Client: Which surface of the target, a DUF1499 domain-containing protein from Marinicauda, does this nanobody cover?

Target sequence: MTDRPFPLDFSSFTPDPKPRTWLVLPSDFEADAEPDETSSWFEADPQTVLEAFIGAGLDDKRTQLVRRDGLQAELMQKSAIFGFRDYITVEAVSSGAGSQLAVYSRAMVGHWDMNVNKKRVRAWLDETVSRIGAQALGSAK

Starting nanobody: QVQLVESGGGLVQVGGSLRLSCVVSGSVDDIIYIGWYRQAPGKRREMVADIFDSGTAFYAGSVKGRFTISRDNAKKTSYLQMNNVKPEDTGVYYCRLRSDDDYWGQGTQVTVSS

The two are predicted to dock like this:
Amino acid sequence: MTDRPFPLDFSSFTPDPKPRTWLVLPSDFEADAEPDETSSWFEADPQTVLEAFIGAGLDDKRTQLVRRDGLQAELMQKSAIFGFRDYITVEAVSSGAGSQLAVYSRAMVGHWDMNVNKKRVRAWLDETVSRIGAQALGSAK
Amino acid sequence: QVQLVESGGGLVQVGGSLRLSCVVSGSVDDIIYIGWYRQAPGKRREMVADIFDSGTAFYAGSVKGRFTISRDNAKKTSYLQMNNVKPEDTGVYYCRLRSDDDYWGQGTQVTVSS
Repeated sequence: MTDRPFPLDFSSFTPDPKPRTWLVLPSDFEADAEPDETSSWFEADPQTVLEAFIGAGLDDKRTQLVRRDGLQAELMQKSAIFGFRDYITVEAVSSGAGSQLAVYSRAMVGHWDMNVNKKRVRAWLDETVSRIGAQALGSAK
Repeated sequence: QVQLVESGGGLVQVGGSLRLSCVVSGSVDDIIYIGWYRQAPGKRREMVADIFDSGTAFYAGSVKGRFTISRDNAKKTSYLQMNNVKPEDTGVYYCRLRSDDDYWGQGTQVTVSS
């Protein structure tokens, strides 16, 4: 449980089979696992998209950045009452002139997460889109 | 221990400019993330701008084009340049540091008067 692989190999890993995860993969990404959702395409370089996603997560309640290596990062969010730790691993992947994301969000305890991981990933991806749009005038890459 | 001290707040007229500073002191190695947040009376704390160790910056839509975030890694300092300020920019401004842990400053008041 505490021995999570990092970096995570999104092409070959086996997701937790319990219904307490959410997996997003880029379109046409060759992987052993079937994604729950295909990534949107982002009109920005991979580093920028990764950092936008990290920022989206850090803006959420009880969320911390655990580690970062190249174009991959891991975040952790604690539940409000019991402090259960959910982990979110993200990798930015080049896709033409822009980027896509691989995201694996999962609860470490319980059988069913009541769609918490799905809702979190959707919210952070929506904020990632917003951050990419907001960056257009403030920074050059 | 790590401390964040914001400074540069005060009273500023609509359309004016103000520069906030956040100085990090104490034992901190890599500063991955520095963010500026604000809280207006009766409202939730909101992100204003943040900047990563790569130099990439992000801005809330409400301040885009008016505010500029920067950082000086040698001085462990972040700056928020606020130009063309509006009444809705009034609030307490906090800086936030991400290193091994997550740290917040005590805040500095900015009041925009007409």

Consultant: Numbering each chain sequentially, it covers the target's helical residues between Q47 and D59 and around R131, plus the strand from T63 to L65. All structures and binding effects here are computed predictions, not measurements.

Client: The binder's Y33 in CDR1 rests on target L58, and its S54 in CDR2 hydrogen-bonds to target E51. Does Y33→V with S54→L make a stronger partner?

Consultant: No, a weaker one is predicted. V33 only grazes L58, and L54 has no hydroxyl for E51. Either loss could be responsible.

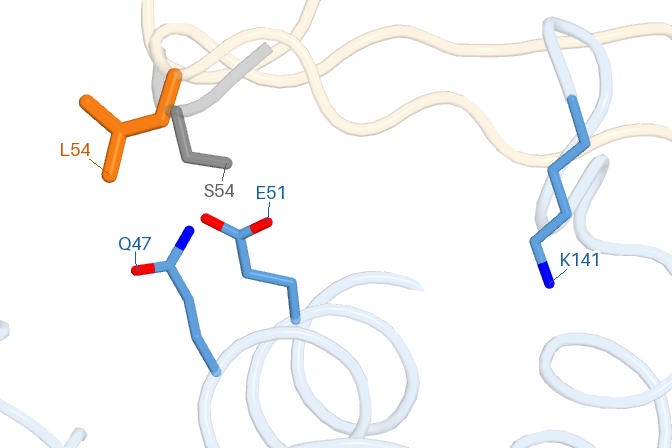
S54→L near target Q47, E51 and K141, with the old side chain gray, the new one orange and target residues blue. In every panel, a dashed line is a polar contact in that particular model; the text follows the consensus of the predictions, so the two can differ.

Client: Binder D53 in CDR2 salt-bridges to target R68 but lies near the like-charged E51, while Y59 skims target A134 and G138. Tell me what D53→Y with Y59→H does to affinity.

Consultant: It lowers predicted affinity. Neither new residue makes steady contact. Losing the bridge may matter, but the mutations aren't separated.

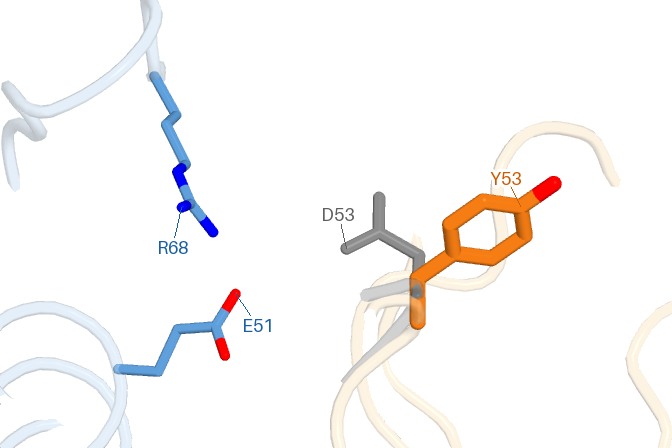
D53→Y with target E51 and R68.

Client: Does S54→P, replacing the serine bonded to target E51, reduce the binder's hold?

Consultant: Yes, the modelled hold is greatly reduced. Proline cannot donate that hydrogen bond, and its rigid ring may distort the loop, as neighboring D53 also loses its bridge to R68.

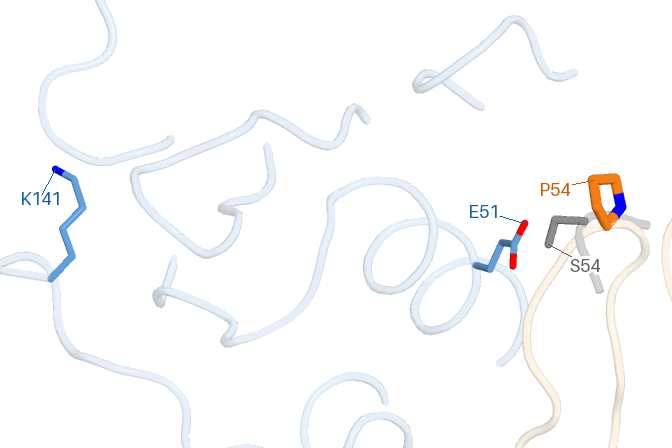
S54→P with target E51 and K141.

Client: The binder's Y33 lies against target L58. Classify the effect of Y33→F on binding.

Consultant: Increased, by prediction. F33 keeps that contact, while binder I32, Y37 and M47 gain packing against target L58, D59 and R131, respectively. A ring without the hydroxyl probably suits the nonpolar leucine better. This mutant becomes the parent sequence.

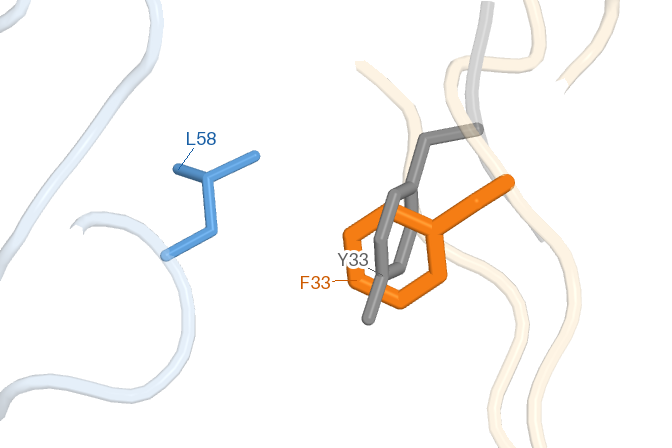
Y33→F with target L58.

Client: Binder S54 still bonds to target E51. Does S54→D make a stronger partner than the parent sequence?

Consultant: No, a far weaker one is expected, and the complex cannot be modelled reliably. Aspartate probably replaces a hydrogen bond with repulsion between two acids.

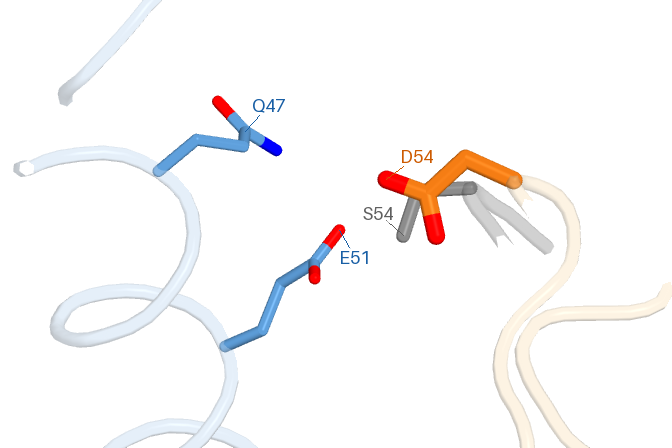
S54→D laid onto the earlier pose, with target Q47 and E51.

Client: In this parent, T56 in CDR2 only brushes target T48, E51 and Q135. What does T56→H do to affinity?

Consultant: It lowers computed affinity. Yet H56 lies against Q47 and T48 and hydrogen-bonds to T48 and E51, so the contacts don't explain the decline.

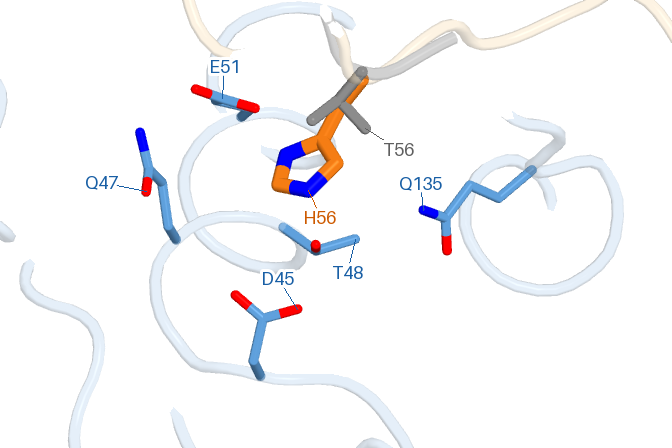
T56→H with target Q47, T48, E51 and Q135.

Client: Binder Y59 just reaches target A134. Does Y59→D loosen the hold?

Consultant: No, the predicted hold is essentially unaffected. D59 settles against A134, and binder D53 loses its bridge to R68. This peripheral position seems to contribute little, and the parent sequence stays.

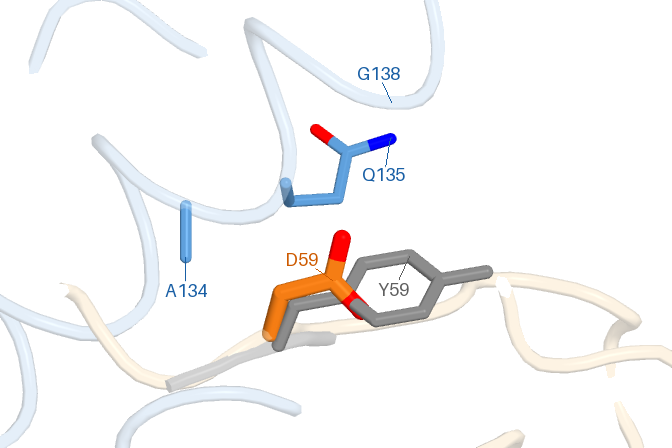
Y59→D with target A134, Q135 and G138.

Client: In CDR3, S99 has no steady contact and D100 grazes target Q64 and L65. How would you classify S99→A with D100→V?

Consultant: Predicted binding is increased. A99 makes no steady contact either, and V100 only skims Q64, while binder D53 loses its contacts with both E51 and R68. Nothing there clearly explains the gain. Both mutations enter the parent sequence.

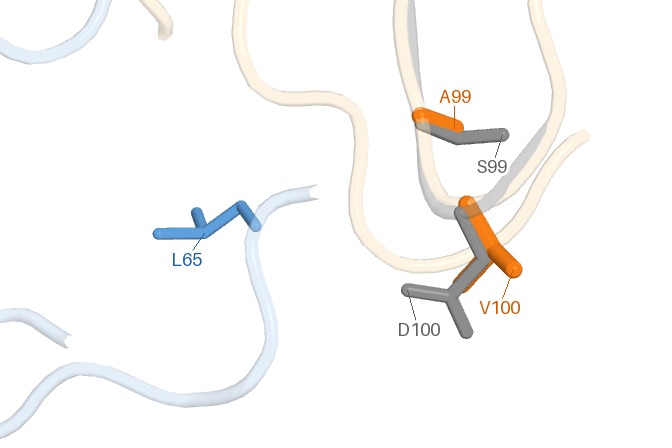
S99→A and D100→V with target L65.

Client: Binder T56 now hydrogen-bonds to target E51, and V100 brushes Q64. Does T56→I with V100→L give a stronger partner?

Consultant: No, an equivalent one in the prediction. I56 trades the bond for packing against Q47 and T48, which may compensate, and L100 remains marginal. Neither is kept.

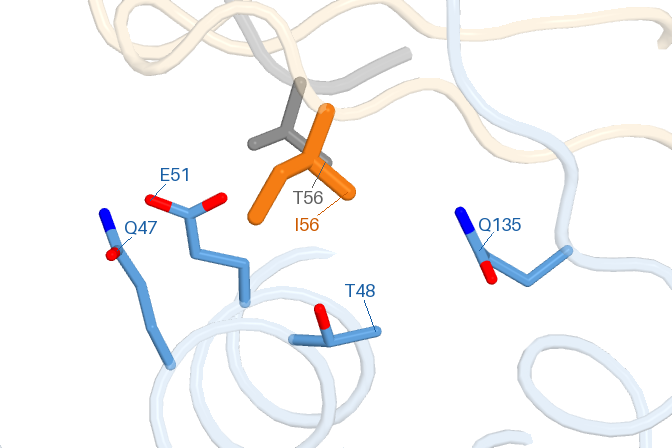
T56→I with target Q47, T48, E51 and Q135.

Client: In CDR2, D50 salt-bridges to target R131 near the like-charged D59, and F52 rests on target E51 and I54. Tell me what D50→W with F52→Y does to affinity.

Consultant: It sharply lowers expected affinity, leaving no trustworthy binding arrangement. Tryptophan's bulk or tyrosine's added hydroxyl may not fit against the helix, but neither can be singled out.

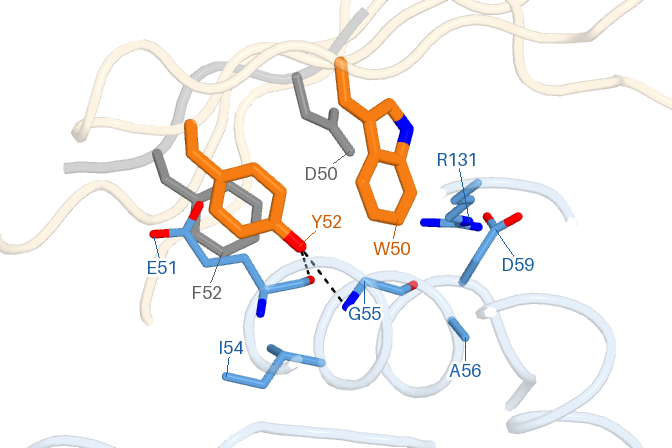
D50→W and F52→Y with target E51, I54, G55, D59 and R131.

Client: Does S54→L by itself, at the serine bonded to target E51, reduce the hold?

Consultant: Yes, the computed hold is reduced. L54 merely grazes Q47. With leucine, proline and aspartate all faring worse, the position apparently needs a small hydrogen-bond donor.

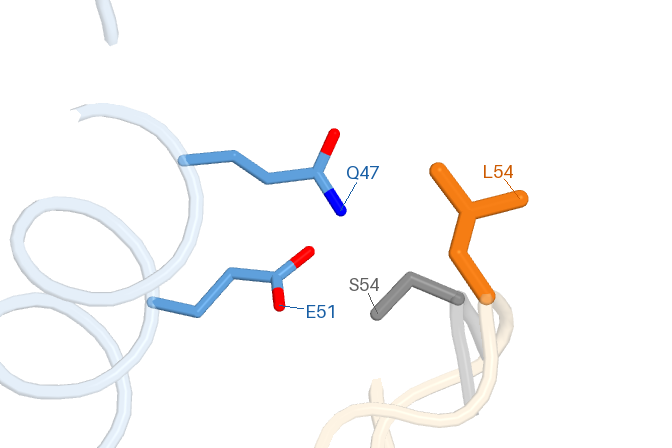
S54→L with target Q47 and E51.

Client: F58 in the binder's CDR2 spreads across target T48, E51, A52 and R131. Classify the effect of F58→I.

Consultant: Increased, according to the model. I58 keeps only A52 and R131, and binder D50 loses its bridge to R131. However, binder T56 gains a bond to Q47 and packing against T48, and R98 bonds to the backbone of target L58. The smaller side chain may let its neighbors seat more closely. I58 joins the parent sequence.

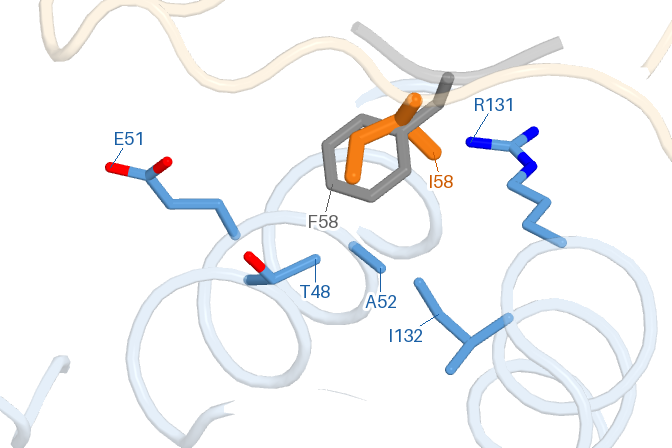
F58→I with target T48, E51, A52, R131 and I132.

Client: Binder I58 sits on target A52 and R131, and V100 skims Q64. Does reverting with I58→F and V100→D make a stronger partner?

Consultant: No, a weaker one is predicted. The ring's broad contacts and the D50 bridge return, but T56 lets go of Q47 and T48. That mirrors the previous mutant, suggesting the ring is responsible.

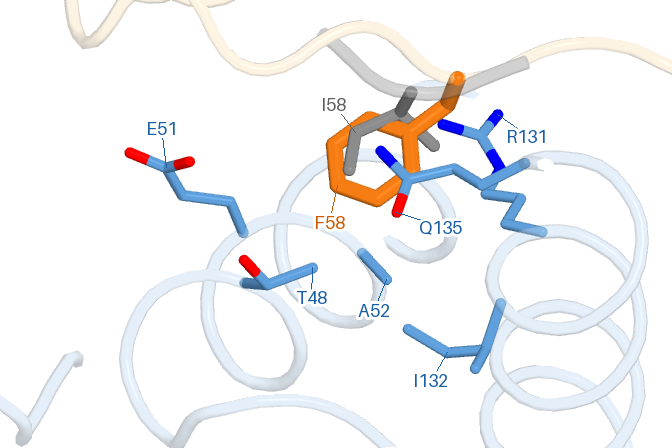
I58→F with target T48, E51, A52, R131 and I132.

Client: Binder F33 lies on target L58. What does F33→I do to affinity?

Consultant: It lowers modelled affinity greatly. I33 hardly reaches G55 and L58, and binder Y37 loses its packing against D59. Bridges from binder D50 and D53 return without rescuing it. A short, branched side chain probably cannot cover the leucine as a ring does.

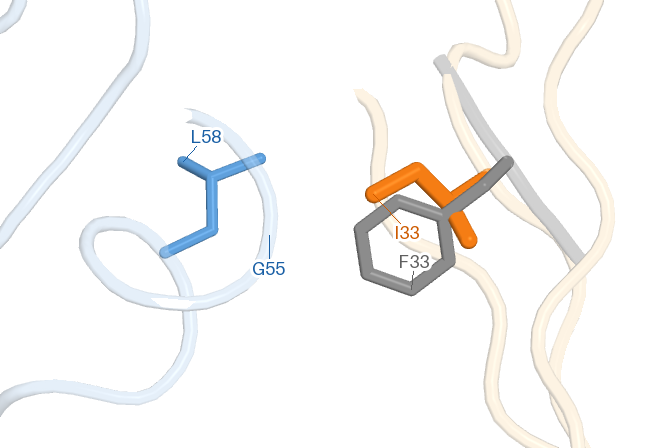
F33→I with target G55 and L58.

Client: Binder F52 presses against target E51 and I54. Does F52→L weaken the hold?

Consultant: Yes, the predicted hold is much weaker, with no dependable placement on the target. Leucine is also nonpolar, so phenylalanine's size and flat shape are probably what count.

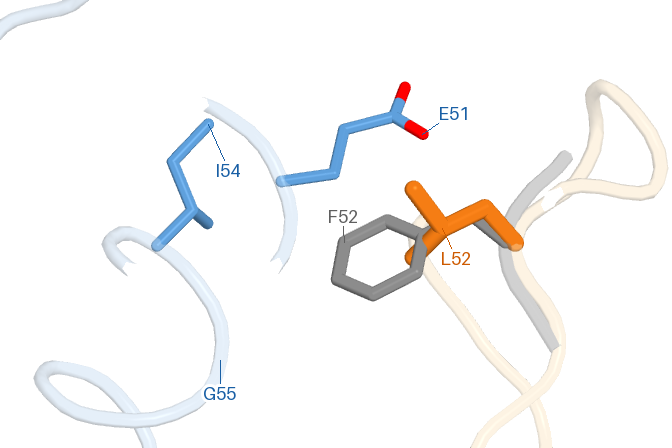
F52→L laid onto the earlier pose, with target E51, I54 and G55.

Client: Binder T56 bonds to target Q47 and E51 and touches T48. R96 in CDR3 bonds to the backbone of target L58 and salt-bridges to D59. Classify T56→P with R96→L.

Consultant: Expected binding is greatly decreased, and the complex becomes too uncertain to interpret. Neither replacement can make those polar contacts, and proline may strain CDR2, but their shares are unknown.

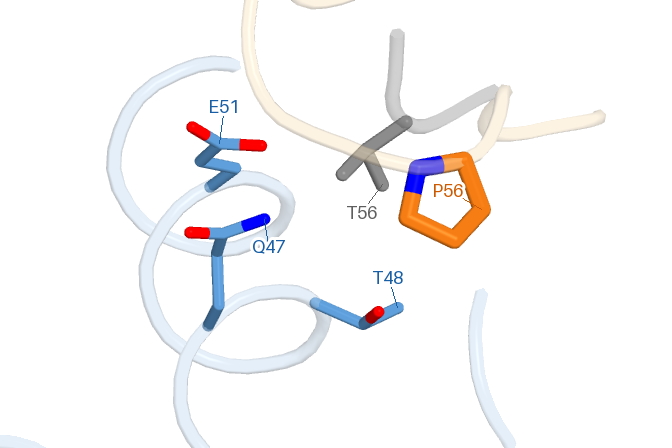
T56→P laid onto the earlier pose, with target Q47, T48 and E51.

Client: Binder V100 lightly touches target Q64. Does V100→D alone give a stronger partner?

Consultant: No, the prediction is about equivalent, so valine stays. D100 touches Q64 just as lightly. This points to I58→F as the cause of the double reversion's decline. It also hints that S99→A supplied the earlier CDR3 gain, although that mutation is never tried alone.

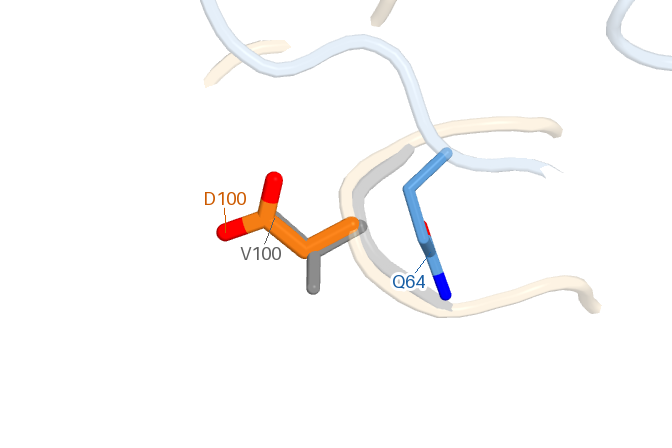
V100→D with target Q64.

Client: I32 in CDR1 contacts both L58 and L65 of the target. Tell me what I32→F does to affinity.

Consultant: It lowers predicted affinity sharply. F32 keeps L65 but loses L58. The ring probably cannot fit against both leucines as the compact isoleucine does.

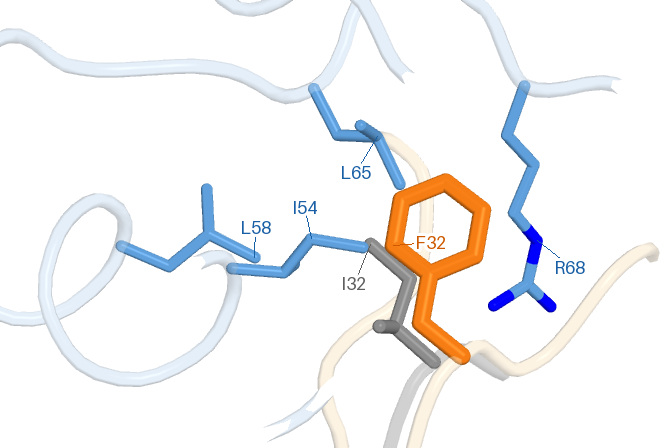
I32→F with target I54, L58, L65 and R68.

Client: Which design is best overall?

Consultant: The parent sequence carrying Y33→F, F58→I, S99→A and D100→V. It is predicted to bind far better than the start, with a confidently modelled interface.

Final nanobody: QVQLVESGGGLVQVGGSLRLSCVVSGSVDDIIFIGWYRQAPGKRREMVADIFDSGTAIYAGSVKGRFTISRDNAKKTSYLQMNNVKPEDTGVYYCRLRAVDDYWGQGTQVTVSS

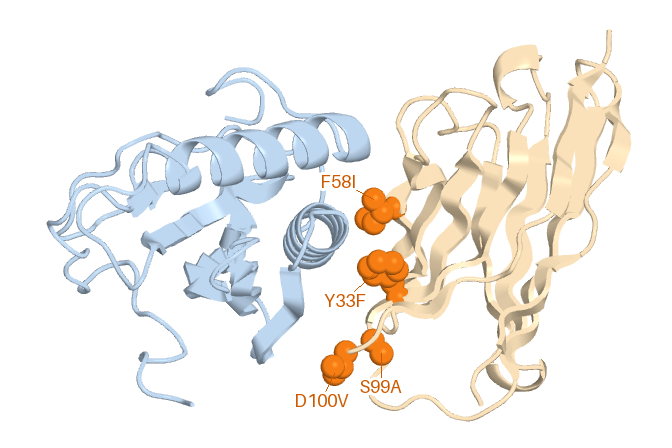
The whole final complex, with the target pale blue, the binder pale orange and side chains that differ from the start as orange spheres.

Client: What does this target want from a binder?

Consultant: The predictions favor closely fitted nonpolar side chains: binder I32 against target L58 and L65, F33 on L58, F52 on E51 and I54, and I58 on A52 and R131. Around these, they favor a small donor, S54, facing target E51. Binder T56 bonds to Q47 and E51, though isoleucine seems tolerable there. The best design also pairs binder Y37 and R96 with target D59, and R98 with the backbone of L58 and T63, but none is tested alone.

Binder positions 59 and 100 appear permissive, and the salt bridges from D50 and D53 seem dispensable. The predictions argue against rings at 32 and 58, histidine at 56, smaller aliphatic replacements for the rings at 33 and 52, and leucine, proline or an acid at 54.